The target is endonuclease III from Thermoprotei.

Target sequence: MSSKVSEILNILKRTFKISLNEFLAYKVAMETWDPFETLVATILTQNTSERNAFRAYFNLKKHYPILKPEILSKASISELSKLISVGGLGNVKAKRIIEASRYVLEKLNGDLWKLLKLGIKARDKLIKIPGVGFKTADILLLMIAKEPTIPVDTHIMRVAYRLGISERKGYETVRRALMCNLRRSEYLEAHLYFIMLGRRYCLARKPKCSKCPVRHLCAKKIK

Starting binder: MRKLTDKEKKELKEATKKFVRENGIDFDEEDKNQILVSDSNLLFKVYKDEAEKVALVYKLFEELKKEYGAKKLSLFYNDDDGYYQIALEFV

All structures and outcomes here are computer predictions, not measurements.

## Variant 1: Ala87Phe

Ala87Phe, on the binder's fourth strand, ranks far worse than the parent, which is the starting design. The alanine only grazes target Leu89, and with phenylalanine the complex cannot be placed reliably. There may be too little room here for a ring.

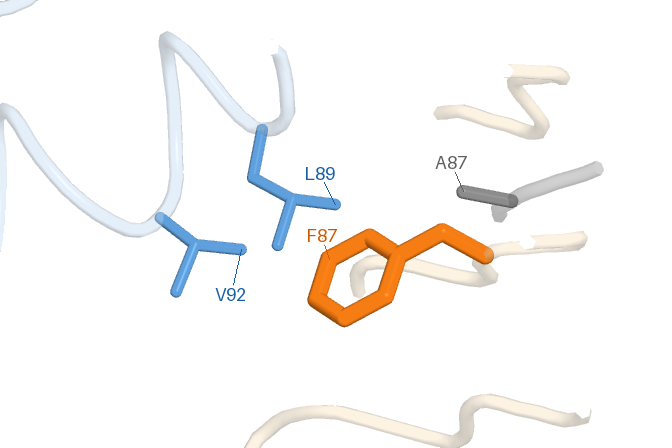
Ala87Phe beside target Leu89 and Val92, with the old side chain in gray, the new one in orange and target residues in blue. These views use one predicted model apiece and draw its polar contacts as dashes; the text counts only contacts that most of the models share.

## Variant 2: Leu36Val

Predicted binding is essentially unchanged by Leu36Val, on the binder's first strand. Leucine brushes target Asn47, while the shorter valine makes no consistent contact, so that touch probably contributes little. The parent keeps its leucine.

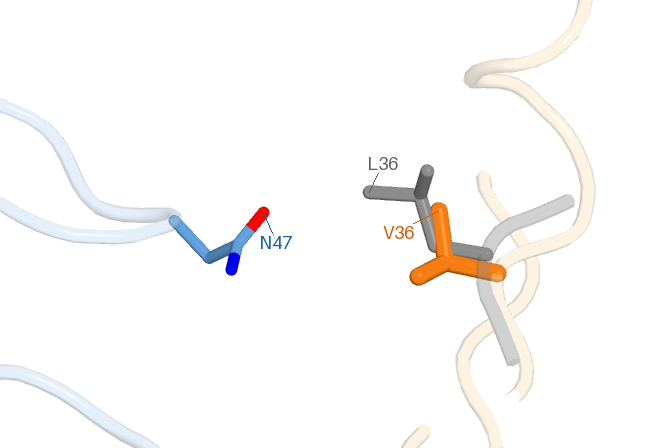
Leu36Val near target Asn47.

## Variant 3: Asp49Asn

Asp49Asn is predicted to be severely damaging. In the parent, this binder loop aspartate forms a salt bridge with target Lys206; the variant has no dependable binding arrangement. Asparagine is similar in shape but neutral, which suggests that the charge matters.

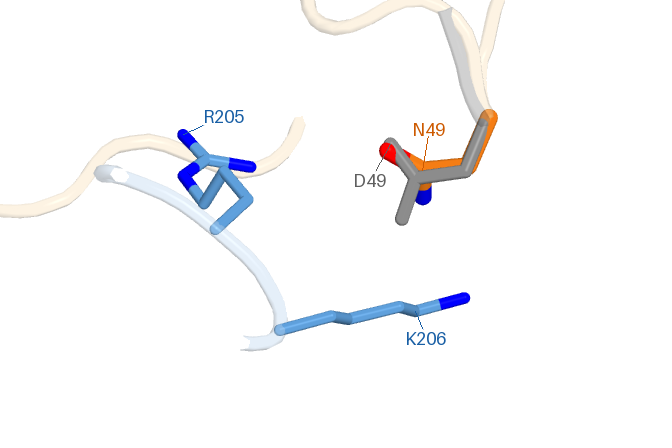
Asp49Asn laid onto the parent's pose, with target Arg205 and Lys206.

## Variant 4: Asn41Arg

On the binder's second strand, Asn41Arg is predicted to diminish binding sharply. Asparagine rests against target Val92, but with arginine the binder's placement becomes uncertain. A positive charge may be a poor match for this hydrophobic patch, especially with target Arg96 nearby.

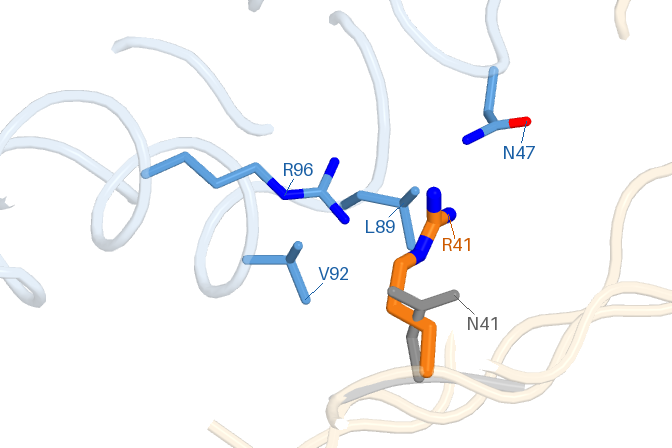
Asn41Arg superimposed on the parent's pose, with target Asn47, Leu89, Val92 and Arg96.

## Variant 5: Glu30Asp

The binder loop mutation Glu30Asp is predicted to be tolerated, ranking about level with the parent. Glutamate lightly touches target Lys169 and Lys223, whereas aspartate forms a salt bridge with Lys223. The new pairing brings no evident gain, and the mutation is not kept.

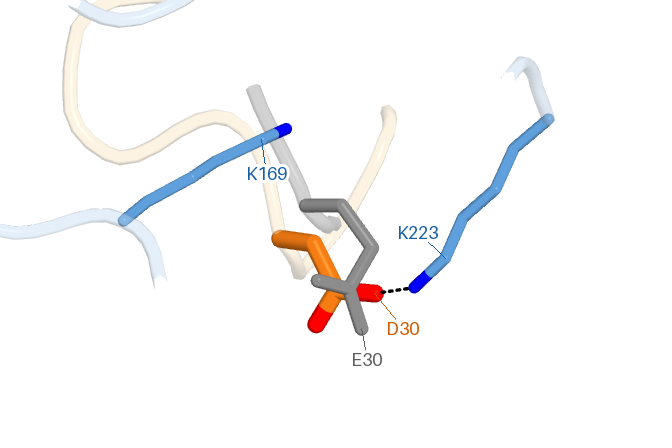
Glu30Asp with target Lys169 and Lys223.

## Variant 6: Glu89Ala

Predicted binding is greatly reduced by Glu89Ala, on the binder's fourth strand. The glutamate lies against target Leu89, Asn91 and Val92 and hydrogen-bonds to the backbone of target Gly90, Asn91 and Val92. Those residues sit at the start of a helix, where free backbone NH groups suit a carboxylate. Alanine cannot supply such bonds, and no convincing complex emerges.

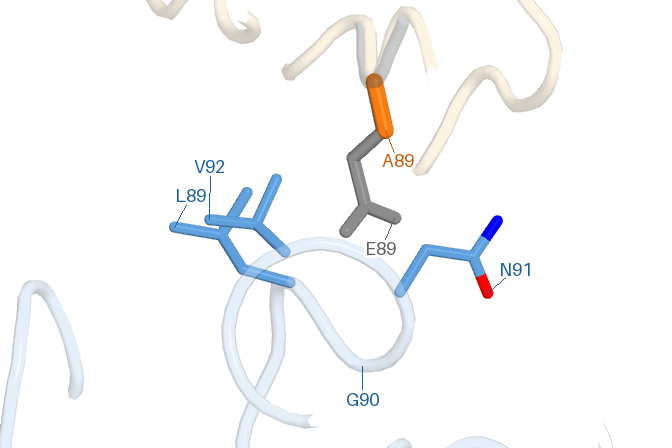
Glu89Ala laid onto the parent's pose, with target Leu89, Gly90, Asn91 and Val92.

## Variant 7: Asp49Tyr

Asp49Tyr ranks far below the parent. Tyrosine cannot reproduce the binder's salt bridge to target Lys206, and the docking is again uncertain. Since a small amide and a large ring fare alike, the lost negative charge is the simplest explanation.

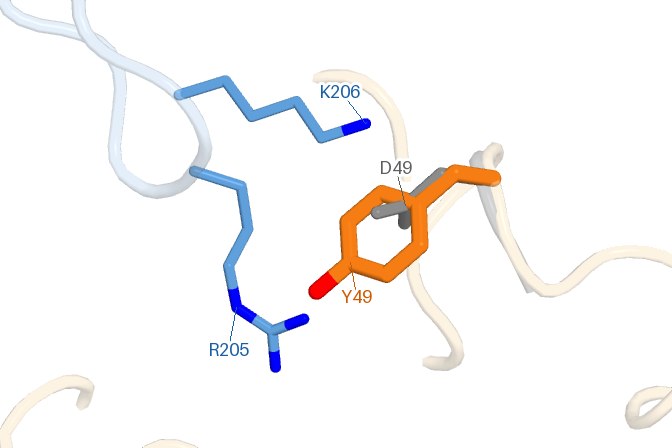
Asp49Tyr overlaid on the parent's pose, with target Arg205 and Lys206.

## Variant 8: Ala87Leu

Ala87Leu is predicted to be highly damaging. The binder's slight contact with target Leu89 gives way to a complex with no settled arrangement. Leucine and phenylalanine are both hydrophobic and much larger than alanine, so crowding plausibly accounts for both results.

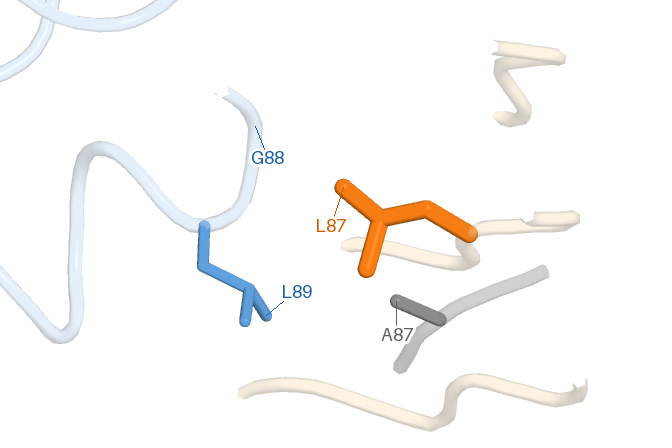
Ala87Leu next to target Gly88 and Leu89.

## Variant 9: Val91Asn

At the binder's C-terminus, Val91Asn greatly reduces predicted binding. Valine nestles against target Asn91, Val92 and Lys95 and makes a backbone hydrogen bond to that asparagine. The variant cannot be positioned with confidence. Its backbone could in principle make the same bond, so the loss of nonpolar packing is the likelier cause.

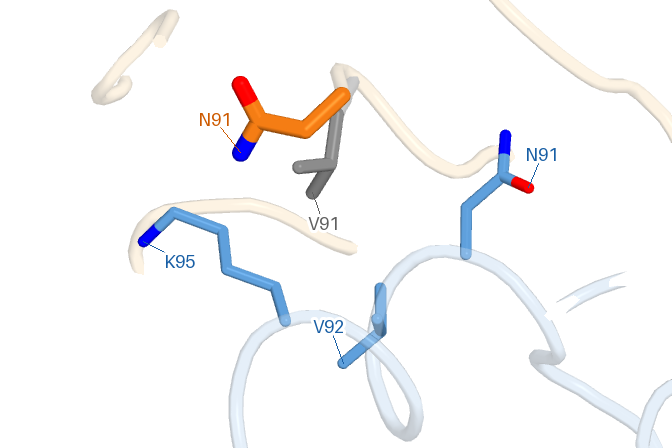
Val91Asn laid onto the parent's pose, with target Asn91, Val92 and Lys95.

## Variant 10: Ser40Asp

In a binder loop, Ser40Asp is predicted to boost binding greatly. Serine only skims target Val92, whereas aspartate sits against it and forms a salt bridge with target Lys95. The gain probably comes from bringing a negative charge to a helix that carries both Lys95 and Arg96. This variant becomes the parent.

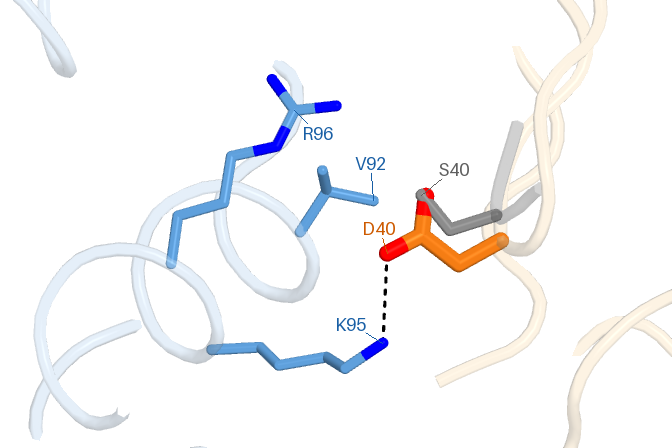
Ser40Asp with target Val92, Lys95 and Arg96.

## Variant 11: Glu89Ser

Glu89Ser ranks far worse than the new parent. The glutamate's hydrogen bonds to the target backbone disappear, leaving serine in faint contact with target Val92. Elsewhere, hydrogen bonds from binder Lys72 to target Ser85 and from binder Tyr77 to target Asn52 are also lost. Serine is polar, but apparently too short and lacking the charge for this role.

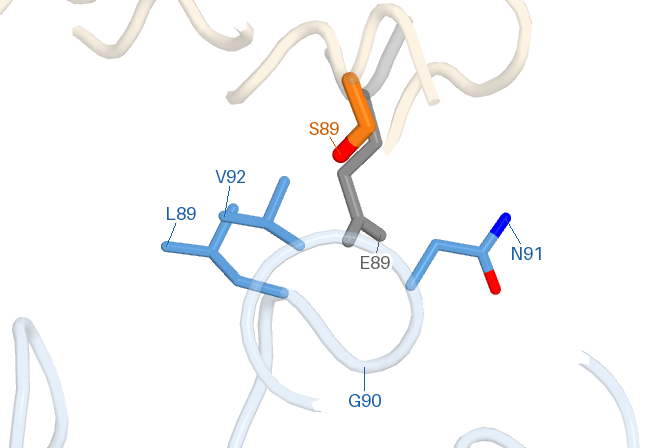
Glu89Ser with target Leu89, Gly90, Asn91 and Val92.

## Variant 12: Asn41Tyr

Predicted binding is improved by Asn41Tyr. Like the binder's asparagine, tyrosine contacts target Val92, but it also lies against target Leu89 and hydrogen-bonds to target Asn47. A neutral ring with a polar tip seems to suit this patch, which suggests that arginine's problem was charge or shape more than size. The mutation joins Ser40Asp in the parent.

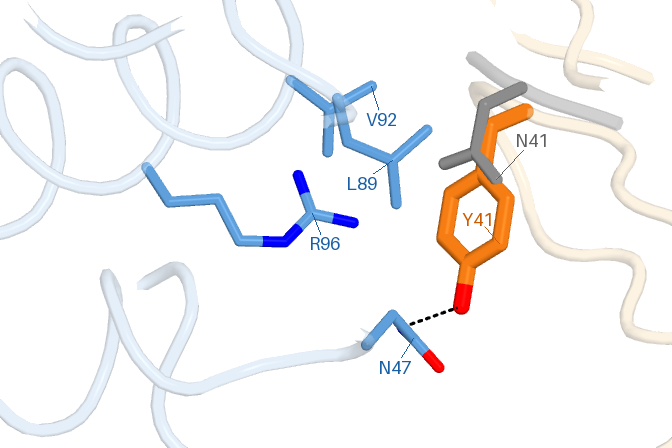
Asn41Tyr among target Asn47, Leu89, Val92 and Arg96.

## Variant 13: Phe76Ile

Phe76Ile, on the binder's third strand, is predicted to be advantageous. Phenylalanine touches target Thr48, Gly87 and Gly88, while isoleucine retains only Gly88. Elsewhere, binder Lys72 gains a hydrogen bond to target Ser81, and binder Asp79 and Asp80 gain packing against target Arg51 and Arg199, respectively; binder Asn33 loses its contact with target Thr154. The smaller side chain may let the surrounding surfaces settle together more closely. Phe76Ile is carried forward.

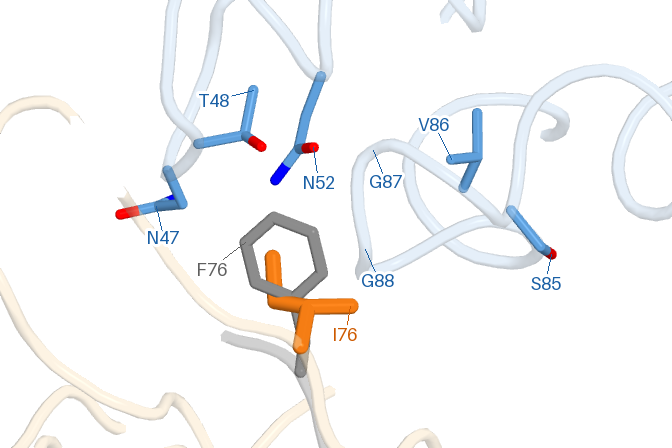
Phe76Ile with target Asn47, Thr48, Asn52, Ser85, Val86, Gly87 and Gly88.

## Variant 14: Asp80Lys

The charge reversal Asp80Lys is predicted to diminish binding severely. This binder loop aspartate contacts target Ser49, hydrogen-bonds to the backbone of target Glu50 and forms a salt bridge with target Arg199. Lysine gives up these interactions and puts a positive charge close to target Arg200, probably replacing attraction with repulsion.

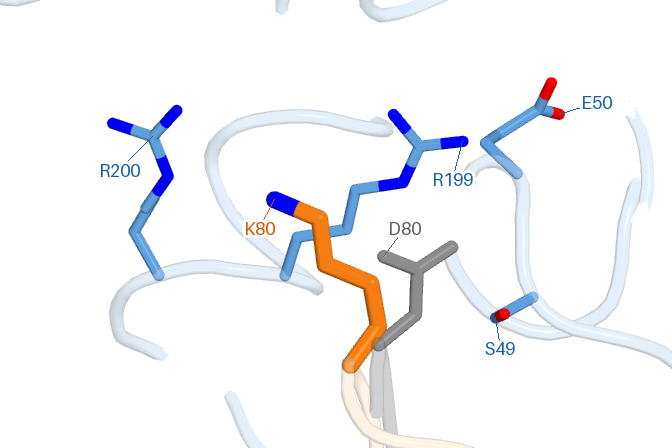
Asp80Lys with target Ser49, Glu50, Arg199 and Arg200.

## Variant 15: Asp26Val

Asp26Val leaves predicted binding about the same. The binder loop loses its salt bridge with target Arg205, which valine merely brushes, while binder Ile76 picks up contact with target Thr48. Either the bridge matters little or the new packing offsets its loss. The parent stays as it is.

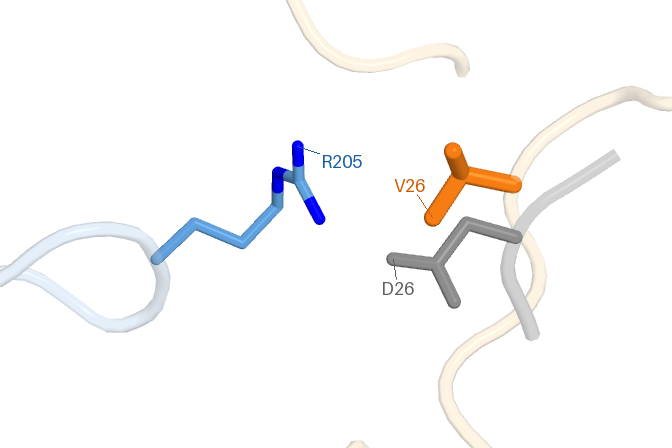
Asp26Val beside target Arg205.

## Variant 16: Glu89Tyr

With Glu89Tyr, predicted binding falls steeply. Tyrosine touches target Leu89 and hydrogen-bonds to its backbone, but the glutamate's bonds to target Gly90, Asn91 and Val92 are gone. Binder Met1 also loses contact with target Ile77 and Lys95, and binder Asp40 loses its salt bridge to Lys95. Alanine, serine and tyrosine all rank far below glutamate, pointing to a need for its carboxylate.

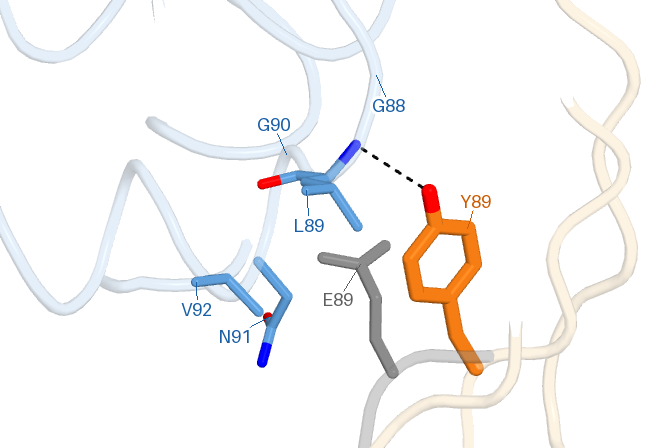
Glu89Tyr with target Gly88, Leu89, Gly90, Asn91 and Val92.

## Variant 17: Asn33Arg

Asn33Arg, in a binder loop, ranks roughly even with the parent. Asparagine scarcely reaches target Thr154, whereas arginine leans on it and hydrogen-bonds to target Asn47. Binder Asp81 also gains a salt bridge with target Arg158. The contacts do not explain the lack of improvement, and the mutation is not kept.

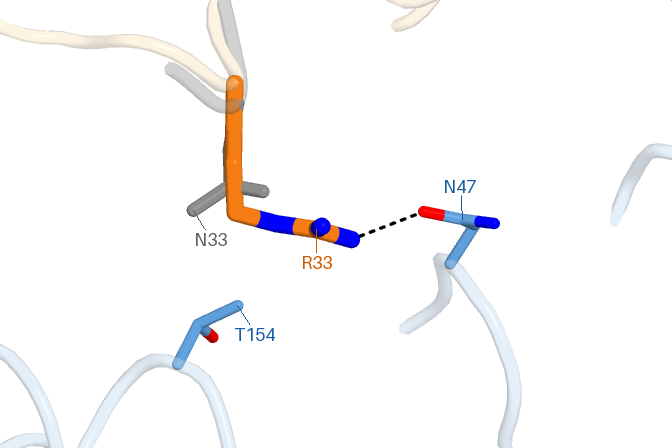
Asn33Arg with target Asn47 and Thr154.

## What the predictions favor

The best design combines Ser40Asp, Asn41Tyr and Phe76Ile. It ranks far better than the starting binder, and its interface is predicted with confidence.

Final binder: MRKLTDKEKKELKEATKKFVRENGIDFDEEDKNQILVSDDYLLFKVYKDEAEKVALVYKLFEELKKEYGAKKLSLIYNDDDGYYQIALEFV

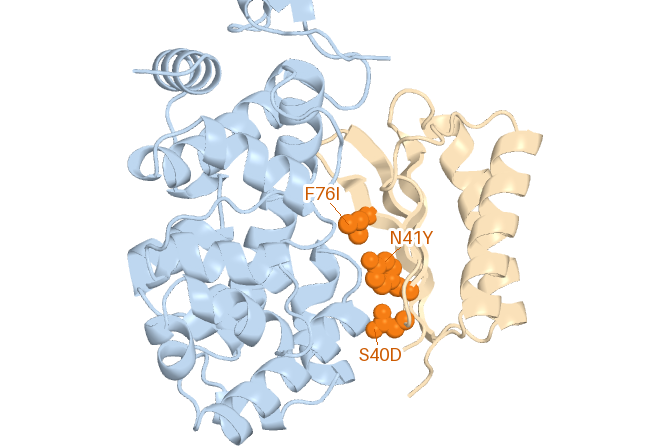
The final complex, with the target in pale blue, the binder in pale orange and side chains that differ from the start as orange spheres.

The predictions favor well-placed acidic side chains on the binder: Glu89 against the target backbone from Gly90 to Val92, Asp49 facing target Lys206, Asp80 facing target Arg199, and Asp40 facing target Lys95. Salt bridges are not all equal, however, since removing the one at binder position 26 or adding one at 30 changes little. Positions 33 and 36 also tolerate the substitutions tried.

Around target Gly88, Leu89 and Val92, the preferred packing comes from a neutral aromatic at binder position 41, a nonpolar valine at 91, a small alanine at 87, and isoleucine in place of phenylalanine at 76. The changes predicted to be most costly, and so the ones to avoid, are bulk at binder position 87, a positive charge at 41 or 80, a polar amide at 91, and loss of the carboxylate at 49 or 89.